# A nanobody against phenylacetic acid degradation b

The starting design was a 125-residue nanobody, modelled with its three binding loops against a strand and a neighbouring helix of phenylacetic acid degradation b from Gemmatimonadota. All structures and binding outcomes here were computed, and none came from an assay.

Target sequence: MGHLSGEYLYEIFARQKREDRLEHIGTISAPNAALARAYAWQTYDEQKWFEMVVAPREAFEAVNRDEEPFTLSPAEAR

Starting nanobody: EVQLVESGGGLVEAGGSLRLSCVASGLTSSIETMAWFRQVPGQEREFVSHILWKAGRTYYADSVKGRFTISRDNAKNAMYLQMNELKPDDTAVYYCAAAEYIIFDGIRPEDYEFWGQGTQVTVSS

Backbone model:
Amino acid sequence: MGHLSGEYLYEIFARQKREDRLEHIGTISAPNAALARAYAWQTYDEQKWFEMVVAPREAFEAVNRDEEPFTLSPAEAR
Amino acid sequence: EVQLVESGGGLVEAGGSLRLSCVASGLTSSIETMAWFRQVPGQEREFVSHILWKAGRTYYADSVKGRFTISRDNAKNAMYLQMNELKPDDTAVYYCAAAEYIIFDGIRPEDYEFWGQGTQVTVSS
Repeated sequence: MGHLSGEYLYEIFARQKREDRLEHIGTISAPNAALARAYAWQTYDEQKWFEMVVAPREAFEAVNRDEEPFTLSPAEAR
Repeated sequence: EVQLVESGGGLVEAGGSLRLSCVASGLTSSIETMAWFRQVPGQEREFVSHILWKAGRTYYADSVKGRFTISRDNAKNAMYLQMNELKPDDTAVYYCAAAEYIIFDGIRPEDYEFWGQGTQVTVSS
């Protein structure tokens, strides 16, 4: 679910070198993934990136904030 | 939660200068975009300038380019608007706005999550 303006949040992860870990560098608002990729790249275009990825915020599963913390159902615990 | 407080408004003669401040408090580490908007009674809020907080990229409405400068001070959690060569048409209530995400094209007020109370700028001829 995105914002009321018809846009969704995307989390930006990036690393400057192949040996680096991906780190979260920001959150961007965009109407779809294609524009999120373009916007993220343009926002940080003064740096050289080995890898940059975006993921929609809604793809993340809460562990401890929206439900009973870490209580597995029998199906999930198999 | 983020709270924004503007200051620095006032009465100034045409051709003069003012510097507006917006101080953010609360959970400010997540702010990604901050902006200035202005409003004349009976009209919609008008985009003035915005800054992408981490990248430092700045954007200006055509009507203020070359006269206004947006800046930030991370240590003070503050954003500034230096307004030079003021004109009577710049008379408005100026609002500080913020969002906890990057707004690439930040000209729409509805994209911003937090707003200050506004500060009056009046430019006399």

Numbering is sequential along each chain, with no antibody scheme applied.

In the binder's CDR3 loop, Ile102 formed backbone hydrogen bonds with target Thr27 and Ser29, and Tyr101 lay across the same strand. Binder Phe104 met the helix, while Arg108 paired with target Glu7. Glu32 in CDR1 and Lys54 in CDR2 hydrogen-bonded to the target backbone, and CDR2's Ala55 and Arg57 sat by the helix's end.

## The helix and its acidic end

Round 1 changed binder Phe104 to Val, removing a ring that rested on target Tyr39 and Gln42. The edit was predicted to weaken binding. No reliable pose emerged, but in this setting the smaller side chain probably covered too little of the helix.

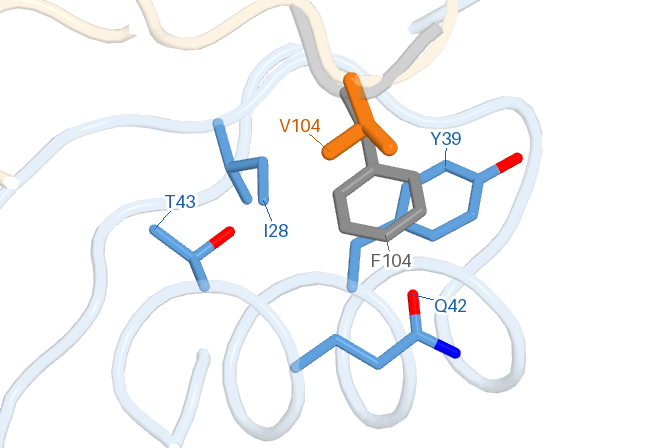
Phe104 to Val near target Tyr39 and Gln42, with the old side chain gray, the new one orange and target residues blue. Throughout, dashed lines are the polar contacts of just the one model drawn; some don't hold up in repeat predictions, and the text doesn't count them.

Round 2 changed Arg57 to Lys. The arginine had touched target Thr43 and formed a salt bridge with Asp45. The calculation favored this design, which became the incumbent, the running best on which further edits were built. Lysine kept both contacts, reached target Glu46 and hydrogen-bonded to the backbone of Gln42. Its compact charged tip may have fitted the helix's end better.

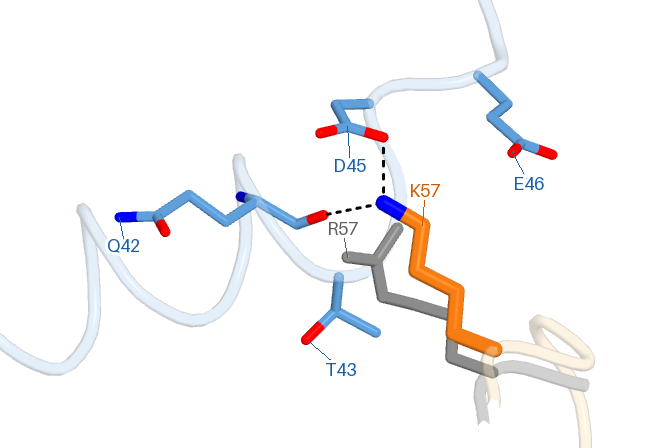
Arg57 to Lys beside target Gln42, Thr43, Asp45 and Glu46.

Round 3 combined Lys57 to Asp, at that same site, with Asp111 to Phe and Glu113 to Val, where the old residues grazed target Gly2 and Met1. The set was strongly disfavored by the calculation and could not be placed confidently. Repulsion from target Asp45 was a plausible cause, though no edit was isolated.

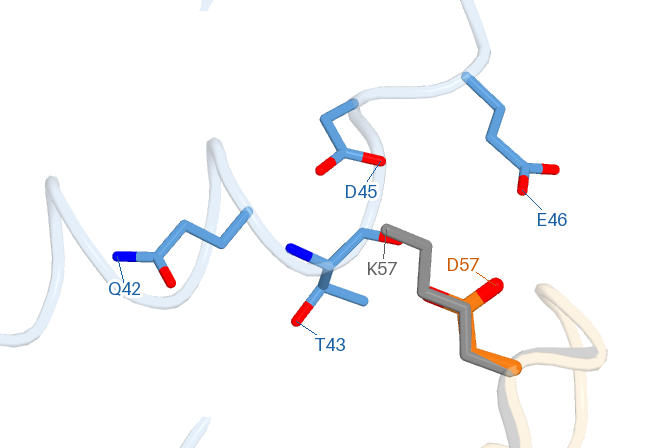
Lys57 to Asp, laid onto the earlier pose, near target Asp45 and Glu46.

## The strand and its surroundings

Round 4 brought Leu52 to Phe, Tyr101 to Leu and Tyr112 to Ile. Leu52 had touched target Thr43, Tyr101 had covered target Leu9, Thr27 and Ser29, and Tyr112 had brushed target Gly2. Predicted binding weakened greatly, leaving no dependable pose. Losing either tyrosine, or crowding the helix, could have contributed.

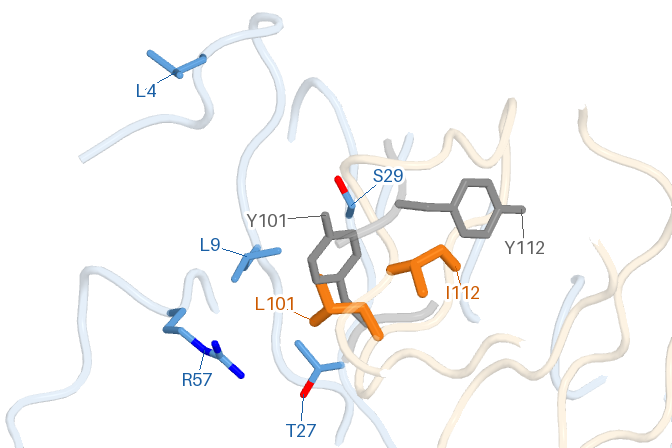
Tyr101 to Leu and Tyr112 to Ile, with target Leu9, Thr27 and Ser29.

Round 5 changed Glu110 to Tyr, Asp111 to Trp and Glu113 to Ser. The first had no steady partner, and the others only skimmed target Gly2 and Met1. The calculation strongly disfavored the variant and settled on no pose. Those sparse contacts did not explain the loss; perhaps replacing three acids reshaped CDR3.

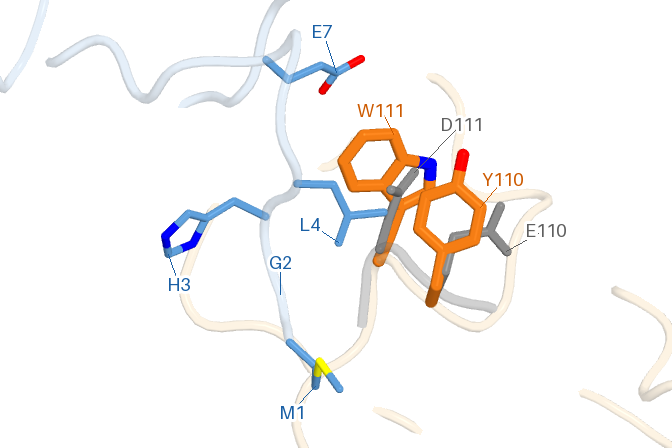
Asp111 to Trp and Glu110 to Tyr, with target Met1, Gly2 and Glu7.

In round 6, Tyr101 to Gly removed the side chain spanning target Leu9, Thr27 and Ser29. This alone was predicted to weaken binding greatly, and no convincing pose remained. Glycine likely sacrificed a broad packing surface and loosened the loop.

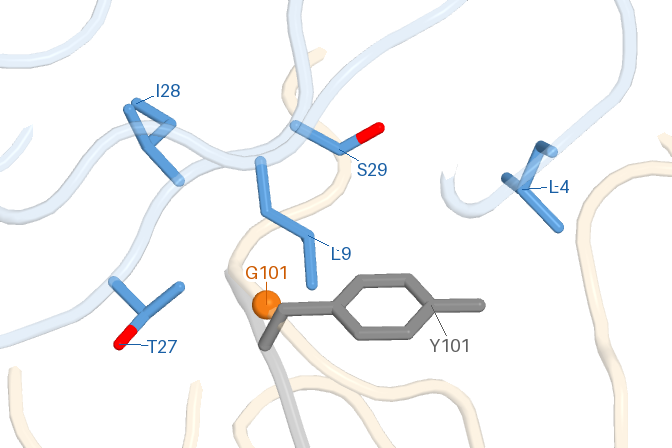
Tyr101 to Gly beside target Leu9, Thr27 and Ser29.

Round 7 joined Ile102 to Trp with Glu110 to Thr and Glu113 to Met. Besides its backbone bonds, Ile102 had nestled against target Thr27, Ile28 and Tyr44, whereas the glutamates made little or no contact. The combination was heavily disfavored by the calculation, its placement uncertain. Tryptophan may have been too bulky between strand and helix, although the lost acids could also have mattered.

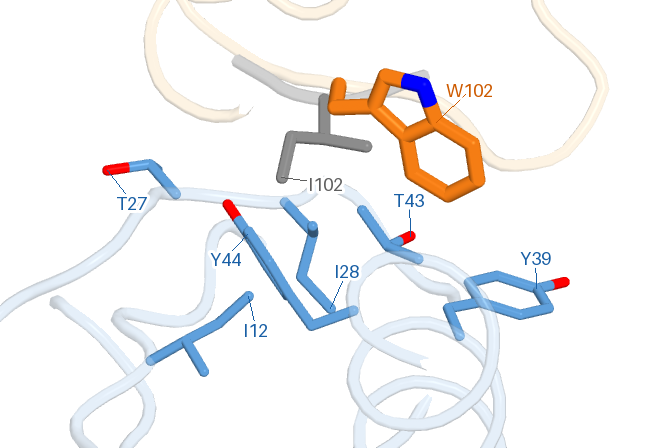
Ile102 to Trp among target Thr27, Ile28, Tyr39 and Tyr44.

Round 8 made Glu32 to Asp, Ala55 to Tyr and Arg108 to Pro. On the target, the old residues had respectively engaged the Thr27 backbone, Thr43 and Tyr44, and Glu7. Binding was predicted to weaken sharply, with no trustworthy pose. Shorter reach, added bulk and a lost salt bridge were all possible causes.

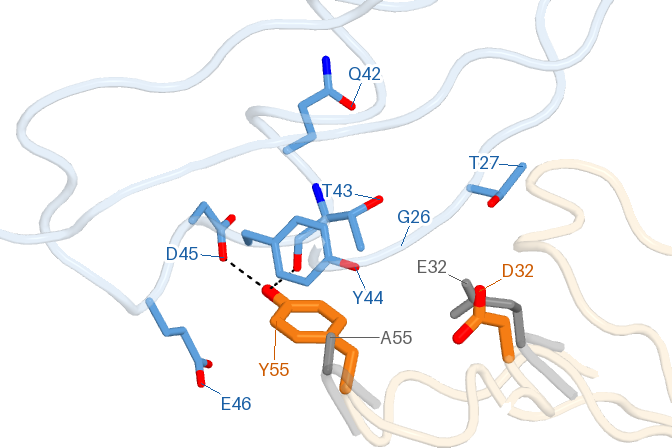
Ala55 to Tyr and Glu32 to Asp, with target Thr27, Thr43 and Tyr44.

Round 9 tried Tyr101 to Asp, Phe104 to Tyr and Tyr112 to Val. The original rings had covered the strand, met the helix and grazed target Gly2, respectively. The calculation strongly disfavored the trio and gave no clear pose. This was consistent with a need for the ring at 101, without singling it out.

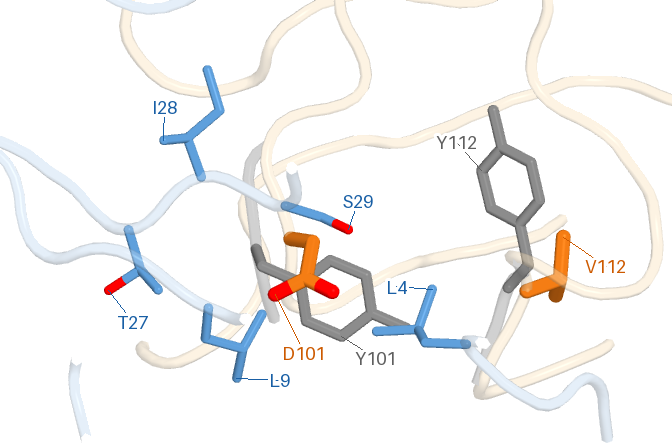
Tyr101 to Asp and Tyr112 to Val, laid onto the earlier pose, with target Leu9, Thr27 and Ser29.

## The aromatic residues of CDR3

Round 10 trimmed Phe104 to Ala where it met target Tyr39 and Gln42. Weaker binding was predicted. Alanine retained only the Tyr39 contact, while binder Leu52 lost target Thr43 and binder Lys57 lost target Glu46. The ring may therefore have helped seat CDR2 in this incumbent.

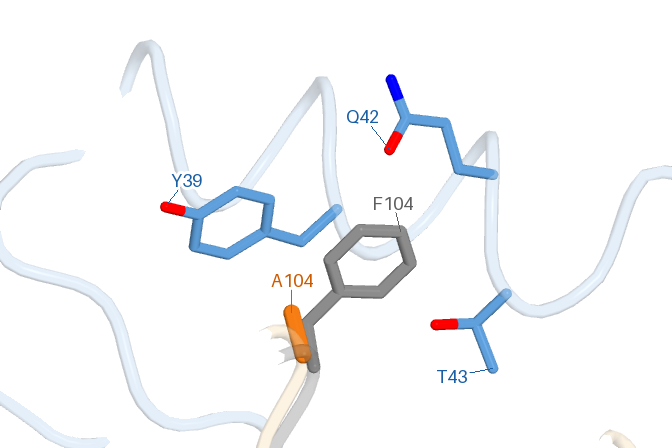
Phe104 to Ala beside target Tyr39, Gln42 and Thr43.

Round 11 changed Tyr112 to Leu, at a position that scarcely reached target Gly2. The calculation disfavored it. Leucine found no steady partner, the same two CDR2 contacts disappeared, and binder Arg108 lost its salt bridge to target Glu7. The tyrosine seemed to act indirectly, perhaps by supporting the loop.

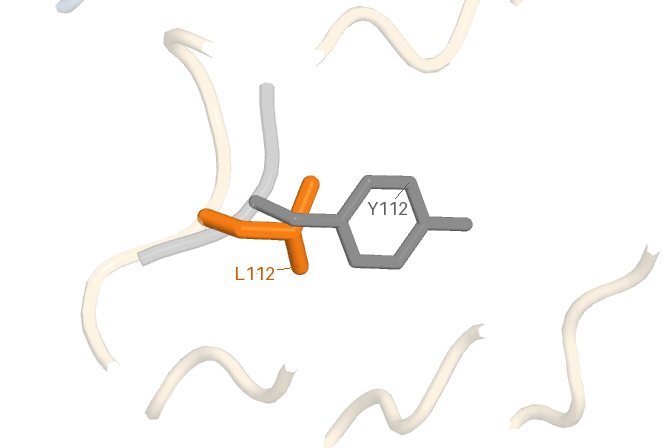
Tyr112 to Leu, with no target residue close enough to draw.

Round 12 combined Glu32 to Lys, Tyr101 to Pro and Tyr112 to Trp. The first two positions had engaged the strand around target Thr27, and the third lay by target Gly2. The edits were predicted to weaken binding greatly, and the pose was unresolved. Charge reversal, a proline in place of the packing ring, or bulk at 112 might each have contributed.

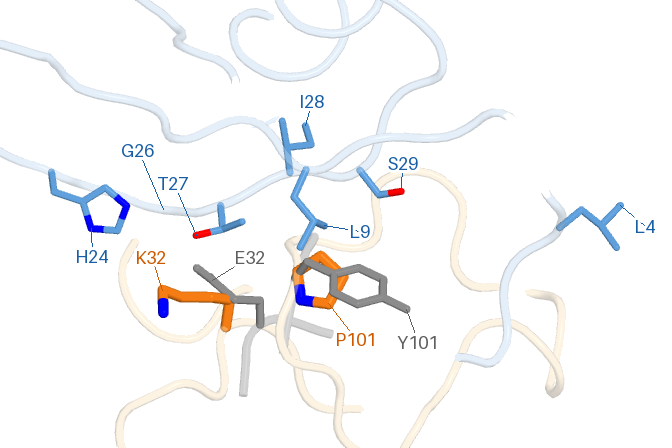
Tyr101 to Pro and Glu32 to Lys, with target Leu9, Thr27 and Ser29.

Round 13, Tyr112 to Phe, removed just the hydroxyl from the residue brushing target Gly2. It was disfavored by the calculation. Phenylalanine made no lasting target contact, and binder Leu52 and Arg108 parted from target Thr43 and Glu7. A ring alone apparently could not supply tyrosine's support.

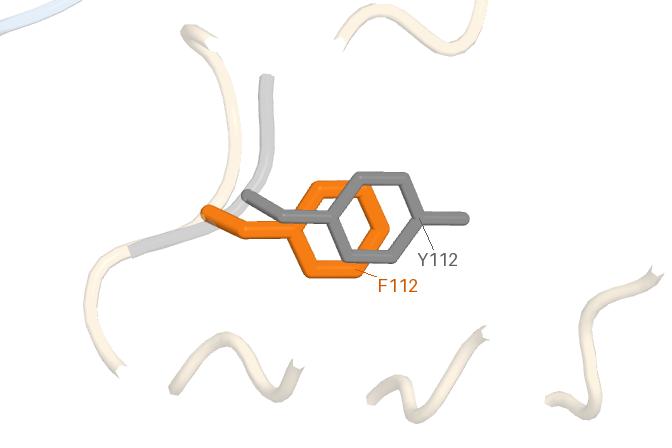
Tyr112 to Phe, with no target residue within drawing distance.

## Packing across strand and helix

Round 14 made Ile102 to Val, Asp105 to Met and Asp111 to Leu. Ile102 had bonded to the strand and touched target Thr27, Ile28 and Tyr44; Asp105 lacked a steady partner, and Asp111 grazed target Gly2. The set was predicted to strengthen binding and joined Lys57 in the incumbent. Val102 kept the backbone bonds and the contact with target Ile28, Met105 reached target Tyr39, and Leu111 leaned on target Glu7. New packing, or less negative charge near an acidic target, may have helped, but the credit could not be divided.

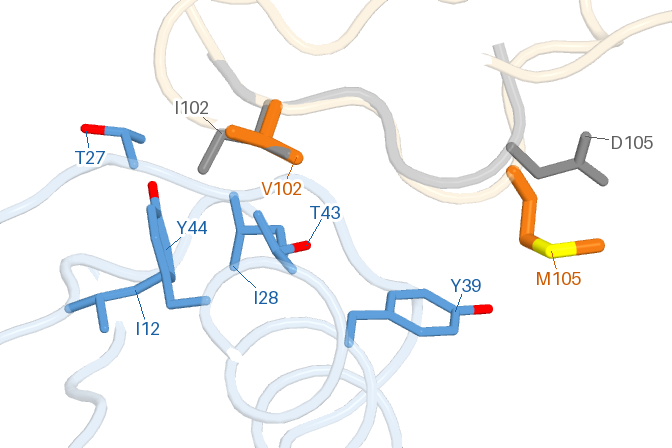
Ile102 to Val and Asp105 to Met, with target Thr27, Ile28 and Tyr39.

Round 15 tried Lys57 to Arg, Val102 to Ile and Phe104 to Ile. Lys57 had engaged target Gln42, Thr43 and Asp45, Val102 the strand, and Phe104 target Tyr39 and Gln42. The calculation disfavored the combination. Ile102 touched more of the target, but Arg57 lost target Thr43, Ile104 lost target Gln42, and Met105 left target Tyr39. Those losses perhaps outweighed the added packing.

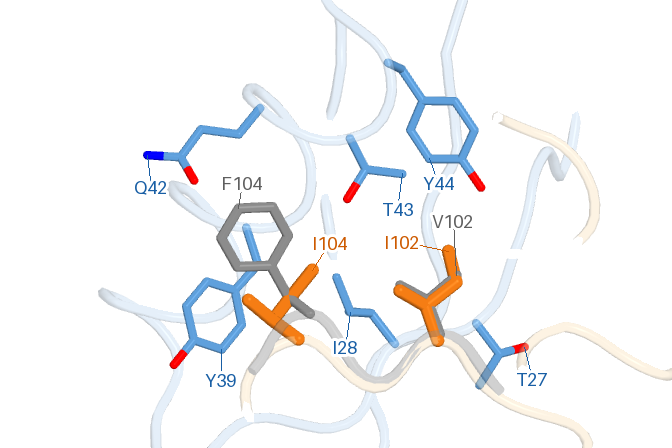
Val102 to Ile and Phe104 to Ile, with target Ile28, Tyr39, Gln42 and Tyr44.

Round 16 tried Ala55 to Val, Phe104 to Val and Ile107 to Arg. Ala55 by then only skimmed target Thr43, Phe104 rested on target Tyr39 and Gln42, and Ile107 had no steady partner. The calculation favored the set, and all three edits were kept. Val55 packed against target Thr43 and Tyr44, Val104 retained target Tyr39, and Arg107 made no stable target contact. Since Val104 alone had been disfavored, its companions or the changed background probably compensated.

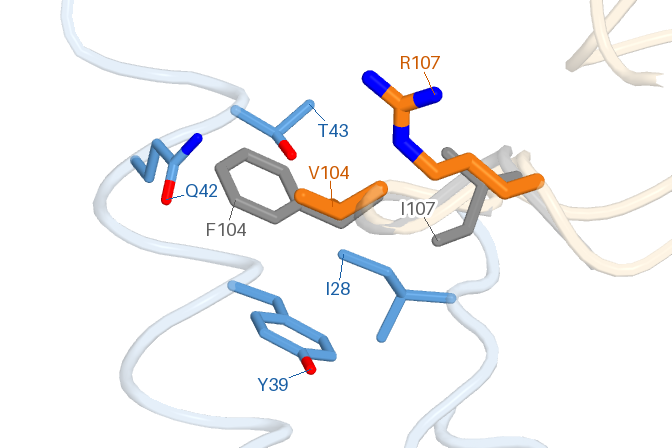
Phe104 to Val and Ile107 to Arg, with target Tyr39, Gln42 and Thr43.

## The whole interface

The round 16 design was the best overall, predicted to bind far more strongly than the start, with moderate confidence in its interface. It carried Ala55 to Val, Arg57 to Lys, Ile102 to Val, Phe104 to Val, Asp105 to Met, Ile107 to Arg and Asp111 to Leu.

Final nanobody: EVQLVESGGGLVEAGGSLRLSCVASGLTSSIETMAWFRQVPGQEREFVSHILWKVGKTYYADSVKGRFTISRDNAKNAMYLQMNELKPDDTAVYYCAAAEYVIVMGRRPELYEFWGQGTQVTVSS

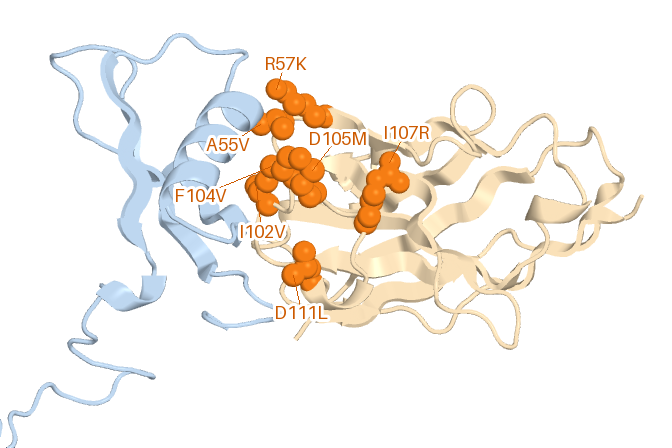
The final complex, with the target pale blue, the binder pale orange and side chains that differ from the start as orange spheres.

Along the target strand, the predictions favored a binder with tyrosine at 101 and a modest branched side chain at 102, whose backbone paired with the strand. At the helix they favored lysine at 57, facing target Asp45, and hydrophobic packing from 55 and 104. Leucine at 111 was favored in combination, and the best design retained the polar contacts of Glu32 and Arg108, along with Tyr112 as a likely loop support.

The predictions argued against stripping the ring from 101, replacing Tyr112, or shrinking Phe104 without other changes. An acid at 57, large aromatics at 55 or 102, and prolines in CDR3 also looked unfavorable, though each was tested only alongside other edits.